# Designing a nanobody against a Dyella antitoxin domain protein

The surface covered by this nanobody consisted of helices and adjoining loops, with aliphatic and aromatic side chains lying among polar and charged ones. It belonged to the antitoxin Xre/MbcA/ParS-like toxin-binding domain-containing protein from Dyella.

Target sequence: MDSSLISDCAAHVLSIAENLSGDHDRAVAWLKESLATFDGKSALELIAEGRTDAVLRYLASIESGYVG

Starting nanobody sequence: QVQLVETGGGLVQTGGSLRLSCKASGRTDNIIRMGWFRQAPGKERDFVAKIRWSTGSTTYADSVKGRFTISRDNASNMVYLLMNNLKPEDTAVYYCAALTLGSDKPIGPNGYQYWGQGTQVTVSS

Modelled complex:
Amino acid sequence: MDSSLISDCAAHVLSIAENLSGDHDRAVAWLKESLATFDGKSALELIAEGRTDAVLRYLASIESGYVG
Amino acid sequence: QVQLVETGGGLVQTGGSLRLSCKASGRTDNIIRMGWFRQAPGKERDFVAKIRWSTGSTTYADSVKGRFTISRDNASNMVYLLMNNLKPEDTAVYYCAALTLGSDKPIGPNGYQYWGQGTQVTVSS
């Protein structure tokens, strides 16, 4: 497992989450939080498994939100 | 878990003004967007306004632009809808809605996870 690549992916995801939440500490806490939508894993765990795309899709769904 | 409670609804004459309030409680630190919707009798729930929590950026439905203003108060976890120049067609139940980061609750088709119980606004001619 290449920790440098995981760090880069985590930093990218963290940047997006921080922009959405407006708070660095909240974004870091979220990154570590287990979610049912991630099958009980955290975003950080998915990144470590090479599934950064799943995390990015989740964040995109939150940001895009439907507006009539 | 977030709970939302709307207040400030009532009866007002055409041309009048009203300010709705929405109090968020519970796990409010992860709120990223809040909005207002309305539902007239026999109609679907329609978007009114939204505000992005981090930037304060606002978006309005065309039917309310220039008349309604959404705002927030960080200190009180309040979101407001100031409604000016009210018209009979603004008559509806108004709902507050919230979107959070990190909730297990599914995002609904309107793009929100949490809803208040609604407050009635009636605009008489």

All structures and effects on binding were computed, not measured in a laboratory. Residues are numbered sequentially along each chain, without an antibody numbering scheme. Each round mutated the best design so far, initially the starting nanobody, which could not be placed reliably on the target.

1. Leucine in place of Ser54 (CDR2) and tyrosine in place of Gly102 (CDR3) were predicted to be deleterious. Both added bulk, but with neither design reliably docked, contacts could not explain the loss.

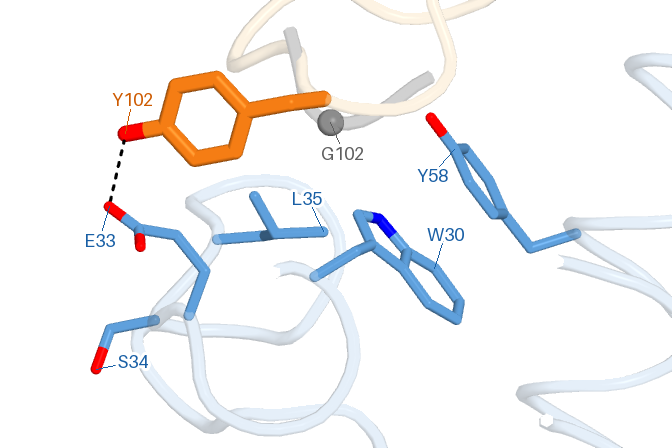
Tyrosine in place of Gly102 near target Trp30, Glu33 and Tyr58, with the old residue gray, the new one orange and the target blue. Each close-up shows one of several predicted models, with close polar atoms joined by dashes; the text follows the consensus of the predictions, so the two can differ.

2. Valine in place of Ile107 (CDR3) left predicted binding essentially unchanged. The side chain lost one carbon, the binding mode stayed uncertain, and the starting design was retained.

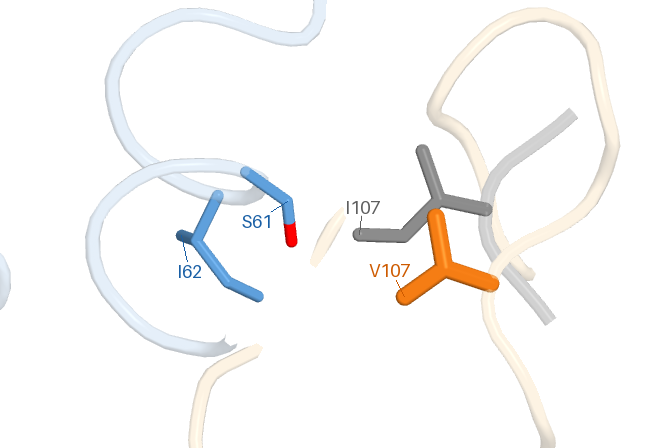
Valine in place of Ile107, with target Ser61 and Ile62.

3. Valine in place of Ile32 (CDR1) and phenylalanine in place of Tyr112 (CDR3) gave a predicted gain and were carried forward. A credible complex emerged, with Val32 against target Leu20 and Ile62, while Phe112 only grazed target Tyr66. The smaller valine may have fitted that nonpolar patch better, though neither mutation was tested alone.

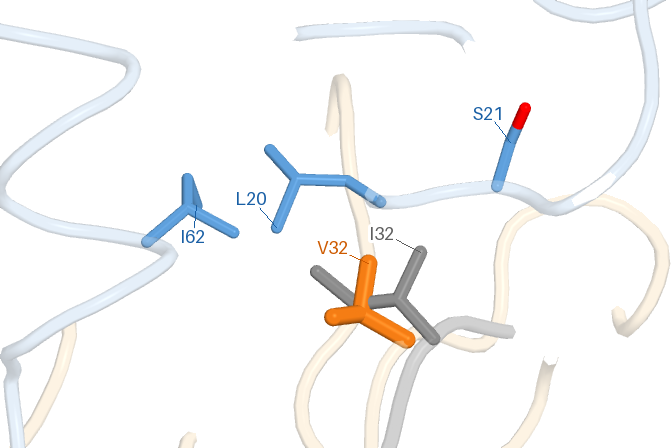
Valine in place of Ile32, with target Leu20, Ser21 and Ile62.

4. Tyrosine in place of both Leu101 and Ile107 (CDR3) was computed to be strongly unfavorable. Leu101 had nestled among target Ala17, Trp30 and Tyr58, and Ile107 had rested on target Ser61 and Ile62. No reliable placement survived, suggesting that at least one site could not accommodate a large ring with a polar tip.

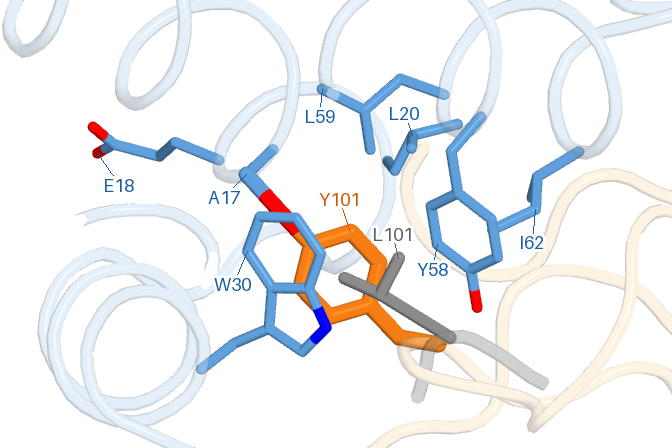
Tyrosine in place of Leu101, with target Ala17, Trp30 and Tyr58.

5. Glutamate in place of Asp29 (CDR1), asparagine in place of Arg52 (CDR2) and tyrosine in place of Gly111 (CDR3) reduced predicted binding. Asp29 and Arg52 had formed salt bridges with target Arg26 and Glu63, respectively, and Arg52 had hydrogen-bonded to target Asn19. Gly111 had skimmed target Gly65 and Tyr66. Docking became uncertain, perhaps through disturbed charge pairing or added bulk.

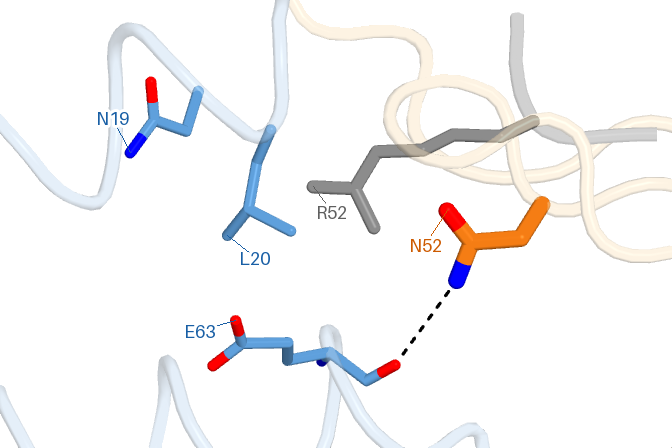
Asparagine in place of Arg52, with target Asn19, Leu20 and Glu63.

6. Tryptophan in place of Asp104 (CDR3) brought a predicted loss. The aspartate had lain against target Ala36 and hydrogen-bonded to its backbone. The mutant had no dependable placement, possibly because the indole was too large there.

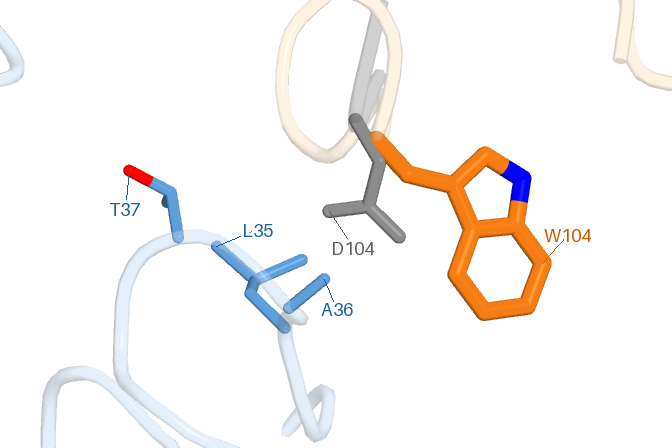
Tryptophan in place of Asp104, with target Leu35, Ala36 and Thr37.

7. Glycine in place of Ser103 (CDR3) and valine in place of Ile107 were predicted to be neutral and were not kept. Position 103 still brushed target Tyr58, but packing of position 107 against target Ser61 and Ile62 dwindled to a light touch on Ile62. Binder Asp104 also left target Ala36, suggesting that this contact was dispensable.

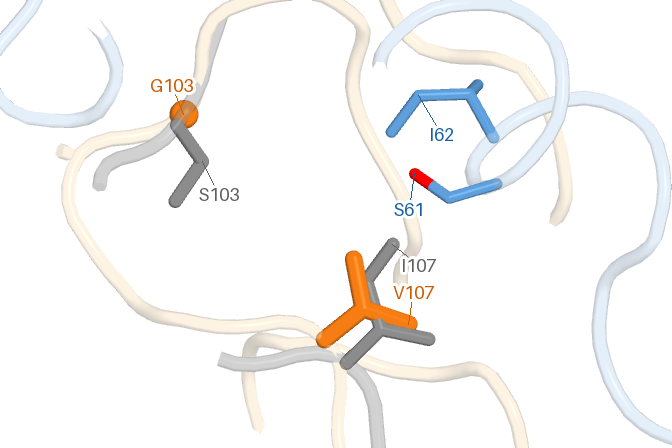
Valine in place of Ile107 and glycine in place of Ser103, with target Ser61 and Ile62.

8. With asparagine in place of Asp29, methionine in place of Leu99 (CDR3) and arginine in place of Ser103, predicted binding was sharply reduced. The mutations removed the charge paired with target Arg26, reshaped a side chain resting on target Ile62 and put a long cation near target Tyr58. Any of these could explain why the complex became ill-defined.

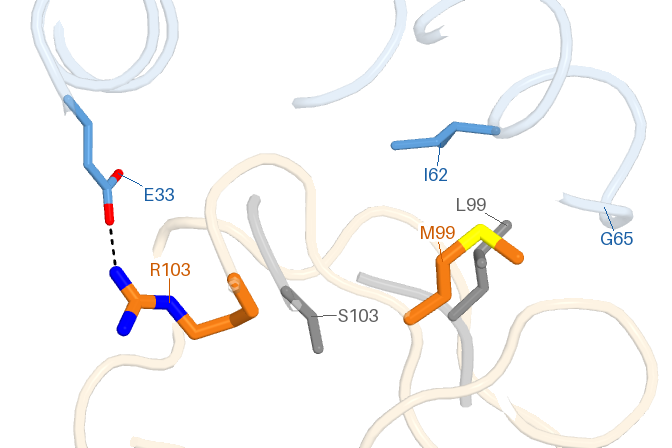
Arginine in place of Ser103 and methionine in place of Leu99, with target Glu33, Ile62 and Gly65.

9. Aspartate in place of Asn110 (CDR3) was computed to be neutral and was set aside. Position 110 exchanged packing against target Tyr66 for a glancing contact with target Gly65. Binder framework residue Phe37 also left Tyr66, so these contacts apparently contributed little.

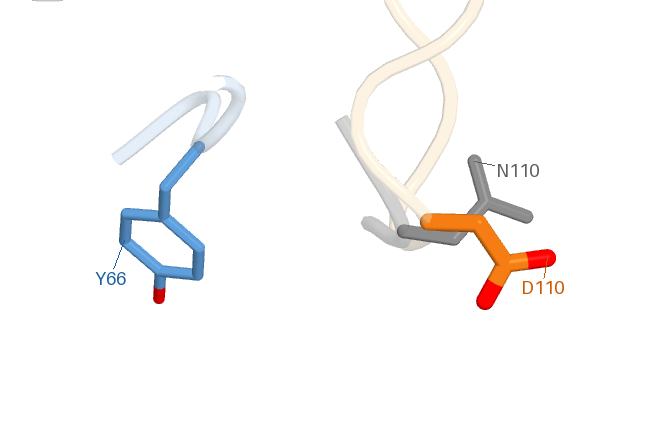
Aspartate in place of Asn110, with target Tyr66.

10. Valine in place of both Leu99 and Thr100 (CDR3) was predicted to be beneficial, and both mutations were kept. As before, position 99 pressed on target Ile62 and position 100 scarcely reached it. Binder Asn30 gained contact with target Ser21, while binder Phe37 and Phe47 left target Tyr66. The β-branched valines may have subtly reseated the nanobody.

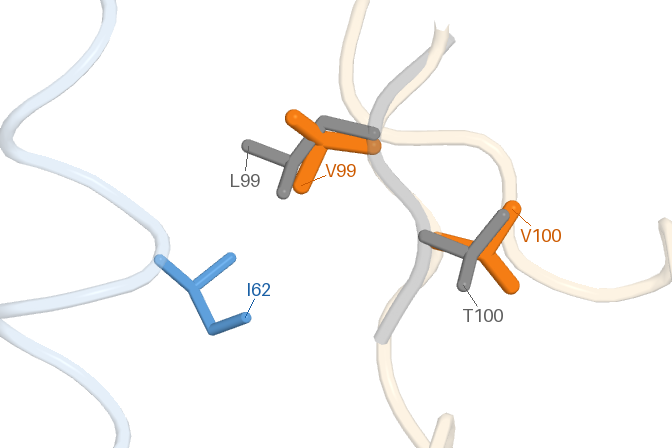
Valine in place of Leu99 and Thr100, with target Ile62.

11. Isoleucine in place of Val32 and alanine in place of Pro106 (CDR3) were computed to be unfavorable. Position 32 still met target Leu20 and Ile62, and position 106 had no consistent contact either way, but binder Asn30 lost target Ser21. Extra bulk may have displaced CDR1, or removing proline may have loosened CDR3.

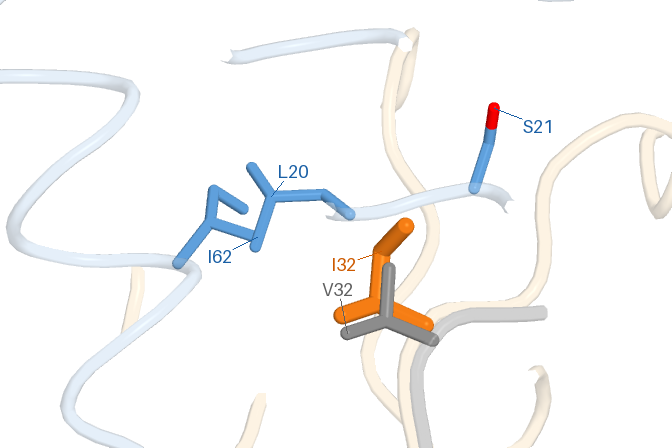
Isoleucine in place of Val32, with target Leu20, Ser21 and Ile62.

12. Glycine in place of Arg52 and methionine in place of Leu101 produced a large predicted loss. Arg52 had paired with target Glu63, and Leu101 had filled the pocket of target Ala17, Trp30 and Tyr58. The mutant could not be docked convincingly. Flexible methionine may have fitted less well than branched leucine, although glycine could also have unsettled CDR2.

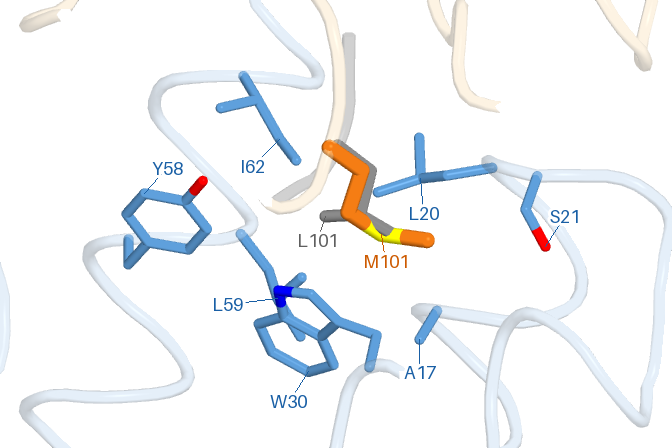
Methionine in place of Leu101, with target Ala17, Trp30 and Tyr58.

13. Valine in place of Arg33 (CDR1) left predicted binding about the same and was not adopted. A hydrogen bond to the backbone of target Ile62 gave way to packing against target Tyr66, and binder Arg52 lost its salt bridge. New contacts may have compensated: binder Asn30 hydrogen-bonded to target Arg26, and binder Ile107 reached target Ser61.

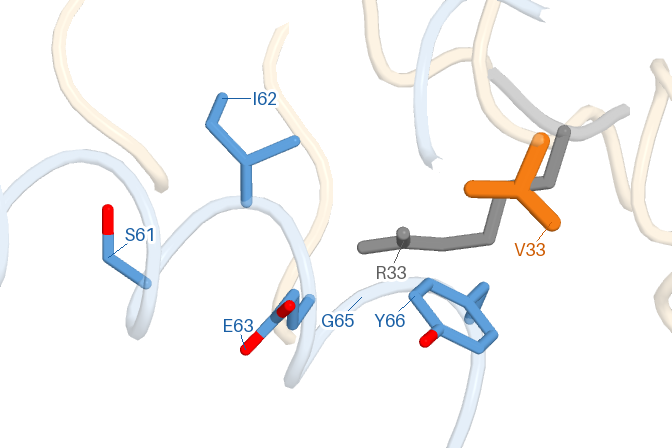
Valine in place of Arg33, with target Ile62, Glu63 and Tyr66.

14. Lysine in place of Gly111 was predicted to be neutral, so glycine stayed. Lysine made fuller contact with target Gly65, suggesting room for a side chain but little reward for one.

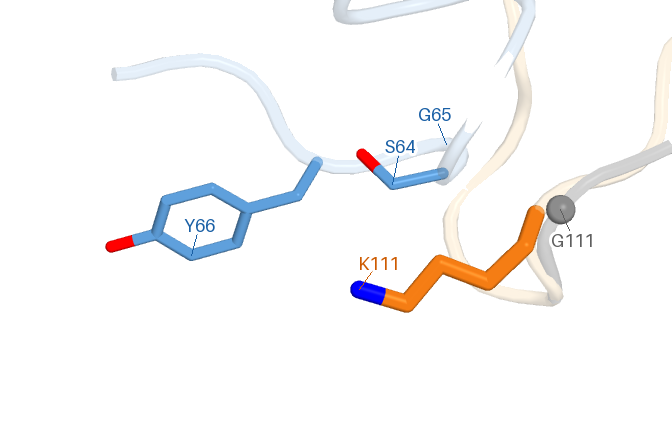
Lysine in place of Gly111, with target Ser64, Gly65 and Tyr66.

15. Serine in place of Arg33 and leucine in place of Lys50 (CDR2) were predicted to be deleterious. Leu50 settled against target Tyr66, which lysine had only brushed, but Ser33 made no lasting contact to replace the hydrogen bond to target Ile62. Binder Arg52 also lost target Glu63. Unlike in round 13, the polar losses seemed to go uncompensated.

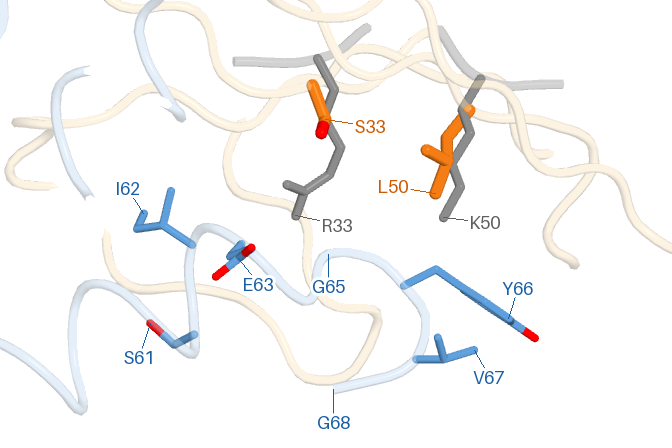
Serine in place of Arg33 and leucine in place of Lys50, with target Ile62, Glu63 and Tyr66.

16. Valine in place of Ile107 improved predicted binding and was carried forward. Valine retained contact with target Ile62 and added target Gly65. This mutation had brought no predicted gain in rounds 2 and 7, so its value probably depended on its surroundings, which now included binder Val99 and Val100.

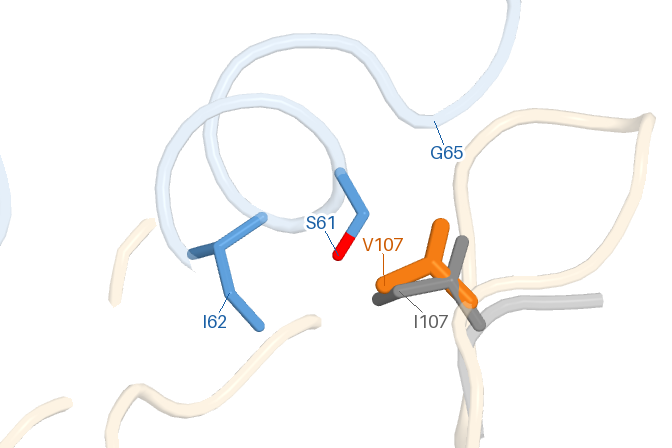
Valine in place of Ile107, with target Ser61, Ile62 and Gly65.

17. Tyrosine in place of Gly102 was computed to be highly unfavorable. The glycine backbone had hydrogen-bonded to target Tyr58. Tyrosine instead leaned on target Glu33, the bond to Tyr58 passed to binder Leu101, and binder Asp104 left target Ala36. The ring probably forced CDR3 into a poorer fit.

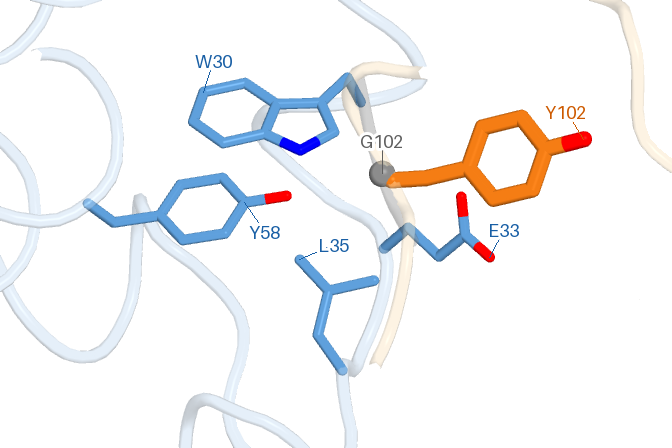
Tyrosine in place of Gly102, with target Trp30, Glu33 and Tyr58.

18. With glycine in place of Ser103, predicted binding was effectively unchanged, and serine was retained. A backbone hydrogen bond to target Tyr58 faded to a slight contact, and binder Asp104 lost target Ala36. Neither interaction appeared essential.

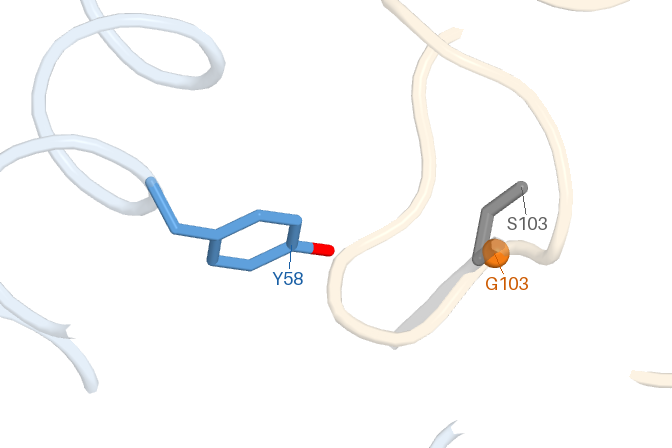
Glycine in place of Ser103, with target Tyr58.

19. Isoleucine in place of Arg52, alanine in place of Ser54 and serine in place of Gly102 yielded a predicted gain and were kept. Ile52 gave up the salt bridge to target Glu63, and position 54 still only skimmed target Asn19 through Gly22. Ser102 hydrogen-bonded to target Glu33, replacing glycine's backbone bond to target Tyr58. Binder Leu101 added packing against target Leu20 and a backbone hydrogen bond to target Trp30, and binder Asn30 bonded to target Ser21, though Asp104 left target Ala36. A small hydroxyl plausibly suited the nearby carboxylate, but no mutation was isolated.

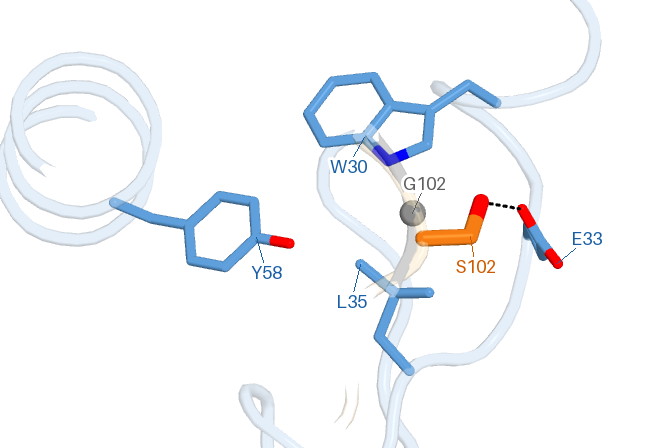
Serine in place of Gly102, with target Trp30, Glu33 and Tyr58.

The design from round 19 was the best overall. Its predicted binding was far better than that of the start, and its interface was modelled with moderate confidence. It carried the mutations to Val32, Ile52, Ala54, Val99, Val100, Ser102, Val107 and Phe112.

Final nanobody sequence: QVQLVETGGGLVQTGGSLRLSCKASGRTDNIVRMGWFRQAPGKERDFVAKIIWATGSTTYADSVKGRFTISRDNASNMVYLLMNNLKPEDTAVYYCAAVVLSSDKPVGPNGFQYWGQGTQVTVSS

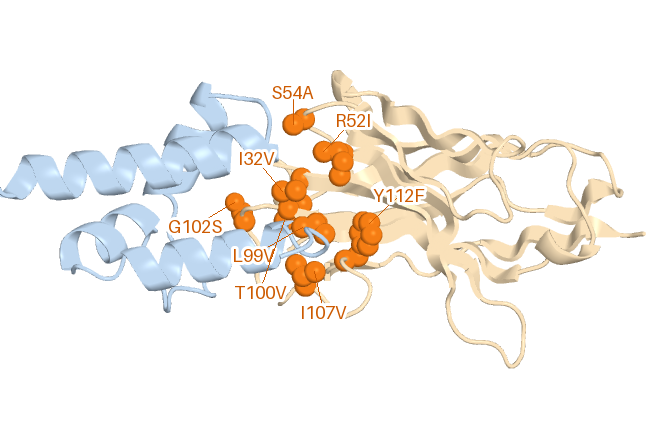
The final complex, with the target pale blue, the binder pale orange and side chains differing from the start as orange spheres.

Against this target, the predictions favored a core of compact, branched nonpolar side chains: binder valines at 32, 99 and 107 around target Ile62, and binder Leu101 among target Ala17, Leu20 and Trp30. Polar groups bordered that core. Binder Arg27 and Ser102 engaged target Glu33, binder Asn30 bonded to target Ser21 and Arg26, binder Arg33 reached the backbone of target Ile62, and the CDR3 backbone bonded to target Tyr58. The salt bridge to target Glu63 appeared expendable, and added packing on target Tyr66 brought no evident benefit.

The predictions disfavored large aromatics in the middle of CDR3, most clearly tyrosine at 102 and tryptophan at 104. With less certainty, because other mutations came along, they also argued against enlarging Val32 or replacing Leu101.